Nanobody design against a DUF4406 domain-containing protein

The target is a DUF4406 domain-containing protein from Bacillota: MKKLFISCPMKDKSNAEIIETRNTILERVKLATGEDDLELIDSFFQGAPHDATPLWFLGKSLELLSTADIVAFGPDWDKYRGCKMEHECAKKYGFKILLPEDYYPHCCG

Our starting nanobody, numbered straight along its chain, is: EVQLVESGGGLVQTGDSLRLSCAASGSNVSNSLMAWFRQAPGKQRELVARVLSEDRIYYADFAKVRFTISRDTAKQTVYLQMSSLRPEDTAVYYCAVAYGSNRYWGQGTQVTVSS

This is the structural model for those sequences.
């Protein structure tokens, strides 16, 4: 089973909205790539230091990205520093990348 | 909900052309990612082509030269024009759409290419 890493801004989203957004991206990427057996990489971080910085979370995110077969970027990813850094890493290390223009319409859904 | 209905399949000879149609109903899918897949007996279903917009089209390597995907948004219909058909193109062809957080599939249409 192939693994999907999603890089998408989640600012101000509830847990339910995050799950729905990730599932929406997953199903569109399955269709766009033909990969029916694609599994989401869980981005939940347990054991974060009390004073964990944004860079610490980016480091953990990159560890998860390193296990991906496909890396997909959500809408507006290029407006957020973390997503842009994940993109640069995925590009430079030769991962298969899907951008919103590959599977997301410009206006809504 | 979205309902997809494929048509246009049949028995043809090597070298023939066919146009498959997929009509969508139930929701407006004019801006949705739509695709054609195929599944030959004993094989995994594989992507043939997908369209998001007129300038956002992808083809599998085997389809790049001989197949063309297009969309008529007014009719909510996606097409697959198949040319220079070969026996290895024999498969059930499925239309699919990504709408909301789901994928929807048609029932499939059989294409059989004889020698």
């Amino acid at each position: 089973m192939k693994k999907l890493f999603i890089s998408c801004p989640m600012k101000d989203k509830s847990n339910a909205e995050i799950i729905e957004t990730r599932n929406t991206i997953l199903e569109r990427v399955k269709l766009a790539t033909g990969e029916d057996d694609l599994e989401l990489i869980d981005s939940f971080f347990q054991g974060a230091p009390h004073d964990a910085t944004p860079l610490w979370f980016l480091g953990k995110s990159l560890e998860l990205l390193s296990t991906a077969d496909i890396v997909a970027f959500g809408p507006d990813w290029d407006k957020y520093r973390g997503c842009k850094m994940e993109h640069e890493c995925a590009k430079k290390y030769g991962f298969k990348i899907l951008l919103p223009e590959d599977y997301y319409p410009h206006c809504c859904g | 909900e979205v309902q997809l209905v494929e048509s246009g399949g049949g028995l043809v000879q090597t070298g023939d052309s066919l146009r498959l149609s997929c009509a969508a109903s139930g929701s407006n899918v004019s801006n949705s990612l739509m695709a054609w897949f195929r599944q030959a007996p004993g094989k995994q279903r594989e992507l043939v082509a997908r369209v998001l917009s007129e300038d956002r089209i992808y083809y599998a390597d085997f389809a790049k030269v001989r197949f063309t995907i297009s969309r008529d948004t007014a009719k909510q219909t996606v097409y697959l024009q198949m040319s220079s058909l070969r026996p290895e193109d024999t498969a059930v062809y499925y239309c699919a759409v990504a709408y909301g957080s789901n994928r929807y599939w048609g029932q499939g249409t059989q294409v059989t290419v004889s020698s």

Every structure we discuss, and every gain, loss or tie in binding, is estimated by computation rather than measured.

Round 1. Looking at R to S at position 56, in the binder's CDR2, the predicted verdict on binding is favorable. The arginine hydrogen-bonds to the backbone of target E101 and rests against that residue. Serine gives up the packing but keeps the bond, which suggests that a small polar side chain is enough here. This variant becomes the parent, the design we build on and compare against.

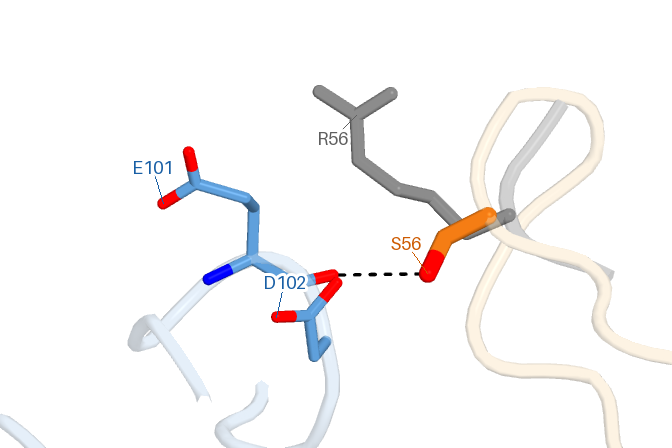
R to S at position 56, with the old side chain gray, the new one orange, and target E101 and D102 blue. The close-ups each come from a single predicted structure, whose polar contacts are dashed; some don't hold up in repeat predictions, and the text doesn't count them.

Round 2. After R to Y at position 50, also in CDR2, predicted affinity is sharply reduced. The parent's arginine lies against target A32 and hydrogen-bonds to the backbone of target A32 and D102. With tyrosine, the binder cannot be placed reliably. Probably a stiff ring with one hydroxyl cannot bridge the sites that arginine reaches. We keep R50.

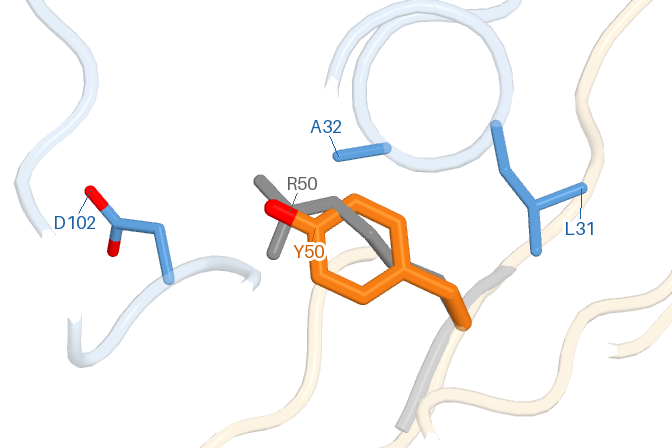
R to Y at position 50, laid onto the parent's pose, with target L31, A32 and D102.

Round 3. Replacing L with P at position 33, in CDR1, greatly weakens predicted binding. The leucine sits against a hydrophobic patch made by target L31, A32 and Y103, and the proline variant has no dependable pose. Proline has less reach and constrains the backbone, and either could be responsible. The parent stays.

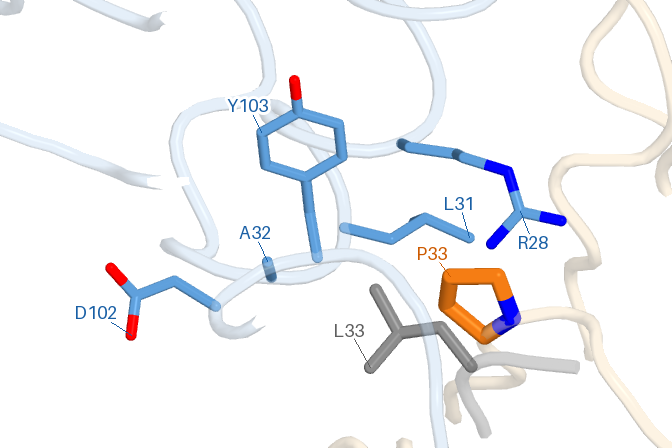
L to P at position 33, with target R28, L31, A32, D102 and Y103.

Round 4. Next is L to W at position 33, and modelled binding worsens severely. Tryptophan is hydrophobic too, yet no convincing complex emerges. The space that leucine fills beside target L31, A32 and Y103 may be too tight for a double ring, so we keep leucine.

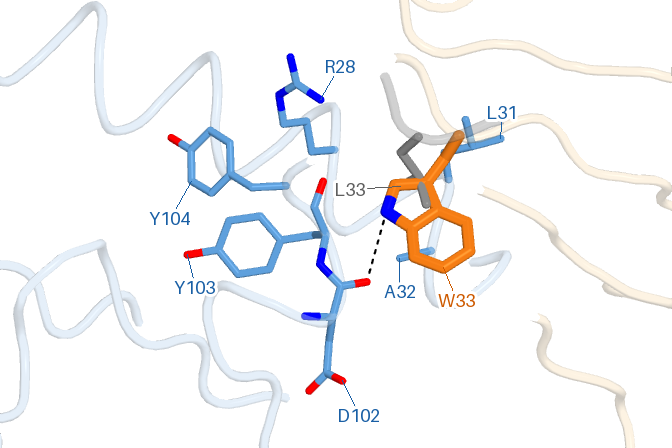
L to W at position 33, with target R28, L31, A32, D102, Y103 and Y104.

Round 5. With N to H at position 31 and Y to I at position 99, the binder is predicted to bind about as before. In CDR1, histidine touches target C107 just as asparagine does. In CDR3, tyrosine's contact with target G109 gives way to isoleucine grazing target R28, while binder S101 shifts from target T24 to N23. These contacts may matter little, or their effects may cancel. Neither replacement is kept.

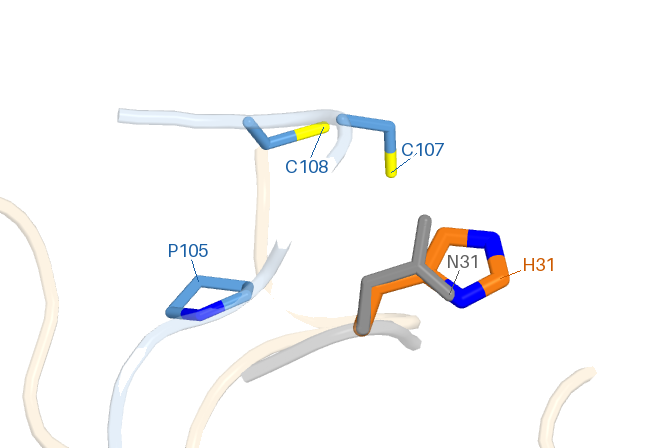
N to H at position 31, with target P105, C107 and C108.

Round 6. The binder is altered by L to V at position 33 and S to Y at position 56, and its predicted grip is greatly loosened. The parent uses these positions to cover the patch around target L31 and to bond to the backbone of target E101; the variant's placement is uncertain. Valine may be too short or tyrosine too bulky, but we cannot separate the two. Both are dropped.

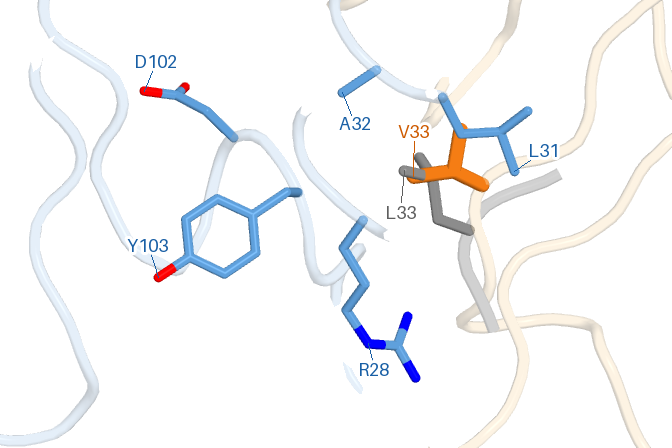
L to V at position 33, with target R28, L31, A32, D102 and Y103.

Round 7. For S to K at position 101, in CDR3, the computed verdict on binding is neutral. Serine touches target T24, whereas the longer lysine reaches target E20, a helical turn away. Despite the opposite charges, no salt bridge appears, so this looks like an even trade of contacts. The parent stands.

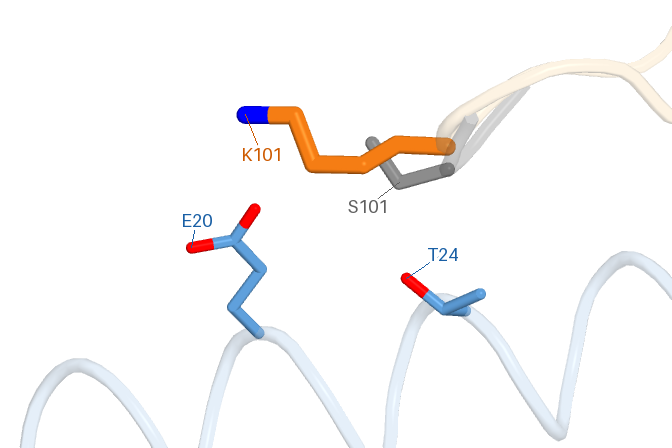
S to K at position 101, with target E20 and T24.

Round 8. After A to G at position 35, at the end of CDR1, predicted affinity is improved. Alanine presses on target L31. Glycine hardly reaches it, but binder A96 now packs against that leucine. Removing a methyl group plausibly lets the target side chain settle better into the binder's surface. This is our new parent.

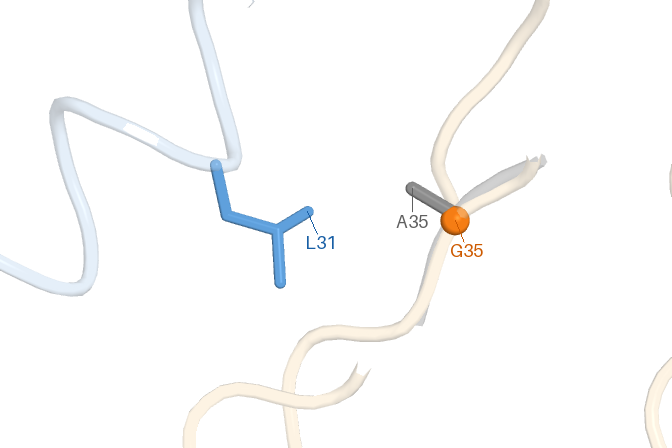
A to G at position 35, with target L31.

Round 9. Replacing L with V at position 52, in CDR2, greatly weakens predicted binding. Both side chains contact target Y103, Y104 and P105, so the local partners do not explain the drop. Elsewhere, the backbone of binder G100 loses its hydrogen bond to target R28. Perhaps the shorter valine makes the whole binder sit differently. We retain L52.

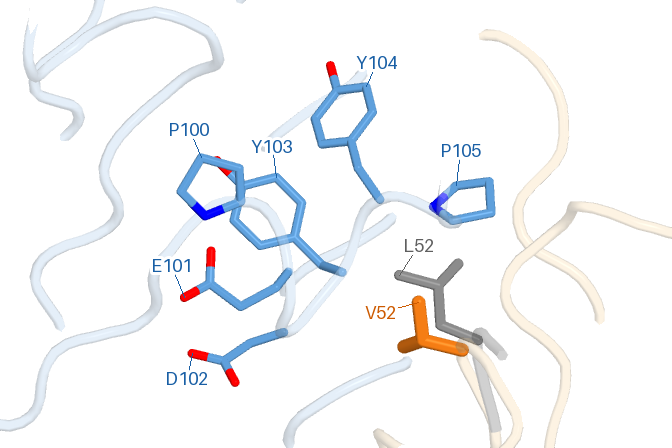
L to V at position 52, with target P100 through P105.

Round 10. We turn to M to F at position 34, in CDR1, where modelled binding holds about level. Methionine and phenylalanine each only brush target L31, so this side chain probably contributes little to the interface. The replacement is not carried forward.

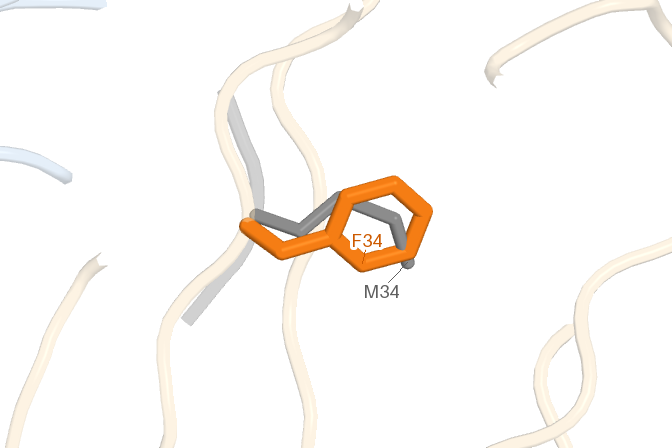
M to F at position 34, with no target residue close enough to draw.

Round 11. With G to I at position 35 and A to L at position 96, the binder is expected to bind far more loosely. In the parent, these small CDR1 and CDR3 residues lie beside target L31. Enlarging both leaves no trustworthy pose, probably because they take up the room that the target leucine needs, though we cannot blame either alone. The parent is unchanged.

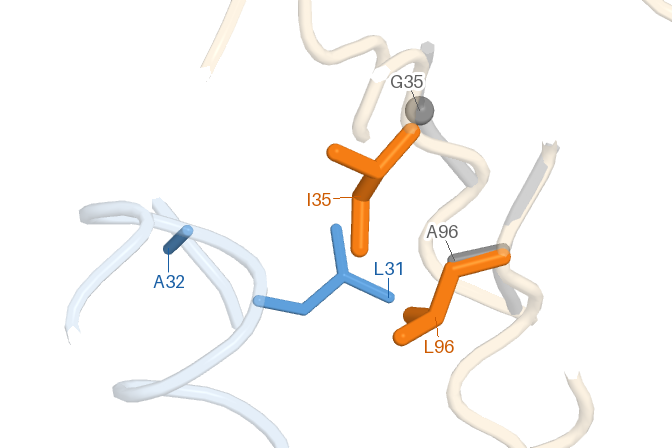
G to I at position 35 and A to L at position 96, laid onto the parent's pose, with target L31 and A32.

Round 12. The binder is altered by N to R at position 102, in CDR3, and its predicted grip stays much as it was. Asparagine only skims target E27, and arginine does no more. An opposite charge nearby seems to offer little unless the side chains actually pair. Binder N102 stays.

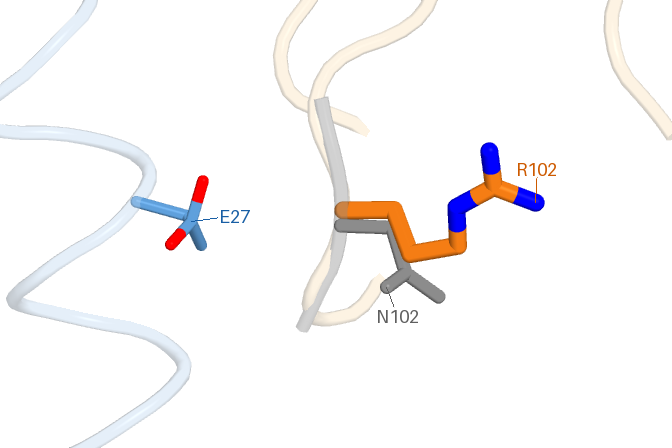
N to R at position 102, with target E27.

Round 13. Looking at S to R at position 56, the predicted verdict on binding is unfavorable. Arginine keeps serine's bond to the backbone of target E101 and adds one to that of target Y104. Binder N31 and L52 also gain contacts, with target P105 and D102 respectively. However, hydrogen bonds are lost from binder R50 to target D102 and from binder G100 to target R28. Those losses apparently outweigh the gains, and we keep serine, in agreement with round 1.

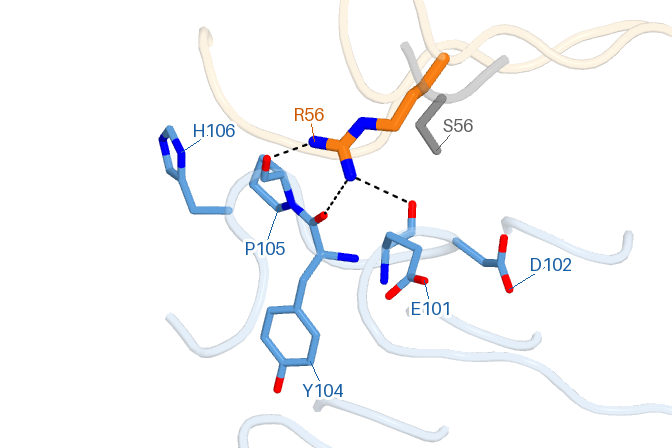
S to R at position 56, with target E101, D102, Y104, P105 and H106.

Round 14. After R to T at position 50, computed affinity is steeply reduced. No reliable binding arrangement is found, and threonine is presumably too short to reproduce arginine's bonds to the backbone of target A32 and D102. Taken with the tyrosine result, this suggests that both reach and multiple hydrogen-bond donors matter. R50 remains.

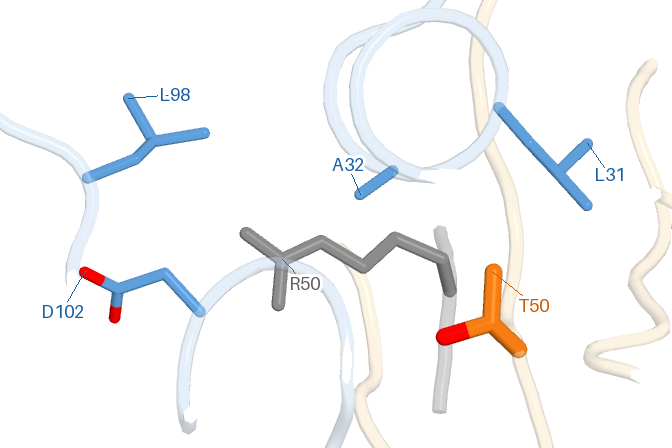
R to T at position 50, with target L31, A32, L98 and D102.

Round 15. Replacing A with T at position 96 drastically weakens predicted binding. Alanine's methyl group meets target L31, while the threonine variant cannot be positioned with confidence. A branched, partly polar side chain probably fits poorly against that leucine, consistent with the crowding we suspect in round 11. We keep alanine.

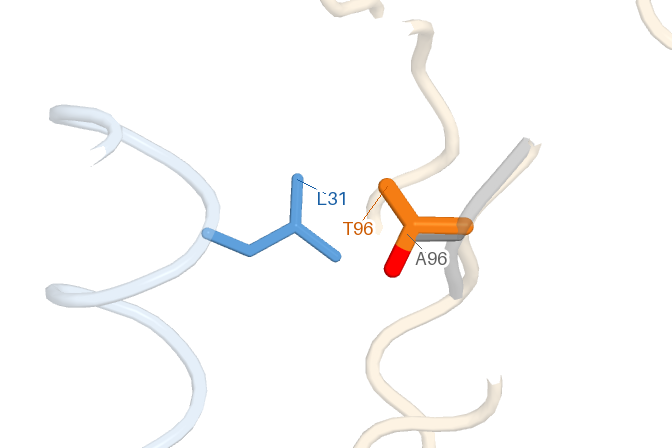
A to T at position 96, laid onto the parent's pose, with target L31.

Round 16. Here we have S to E at position 32 together with S to T at position 101, and modelled binding improves. In CDR1, S32 has no stable contact with the target, whereas glutamate forms a salt bridge with target R28 and leans on target P105. At binder position 101, the parent's serine and the new threonine both touch target N23. The glutamate is the likelier contributor, but it is not tested alone. Both replacements are kept.

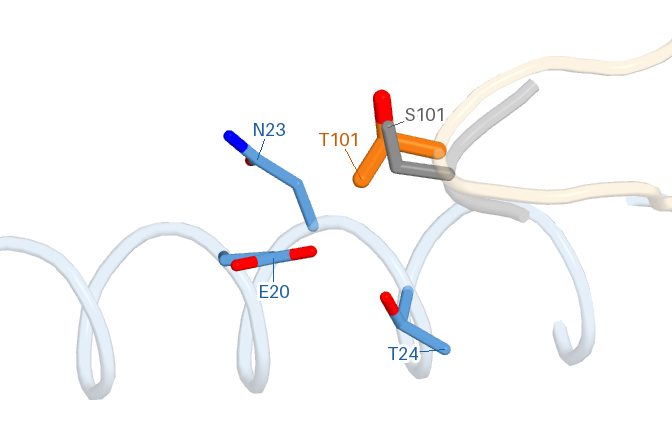
S to T at position 101, with target E20, N23 and T24.

The best design overall is: EVQLVESGGGLVQTGDSLRLSCAASGSNVSNELMGWFRQAPGKQRELVARVLSEDSIYYADFAKVRFTISRDTAKQTVYLQMSSLRPEDTAVYYCAVAYGTNRYWGQGTQVTVSS

It carries S to E at position 32, A to G at position 35, R to S at position 56 and S to T at position 101. It is predicted to bind far better than the starting nanobody, with a confidently modelled interface.

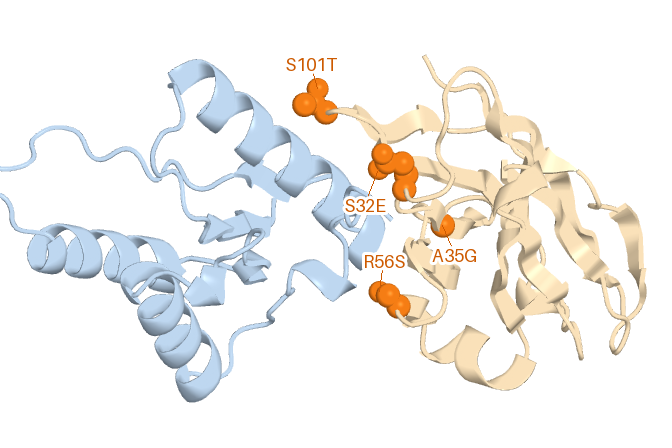
The whole final complex, with the target pale blue, the binder pale orange and the side chains that differ from the start as orange spheres.

So what does this target want? The predictions favor a hydrophobic surface that leaves room for target L31: leucine at binder position 33, glycine at 35 and alanine at 96. In CDR2, they favor arginine at 50 to bond to the target backbone, leucine at 52 against target Y103 through P105, and a small polar serine at 56. They also appear to favor engaging target R28, through an acidic side chain at binder position 32 and the backbone of binder A98 and G100.

Binder F37 and L47 add packing, binder R45 forms a salt bridge with target D36, and binder R103 pairs with target E27 and D36, although none of these positions is varied. Binder positions 31, 34, 99, 101 and 102 seem tolerant of the replacements tried. The predictions argue against adding bulk around positions 35 and 96, reshaping L33, shortening L52, giving up R50 or restoring arginine at 56.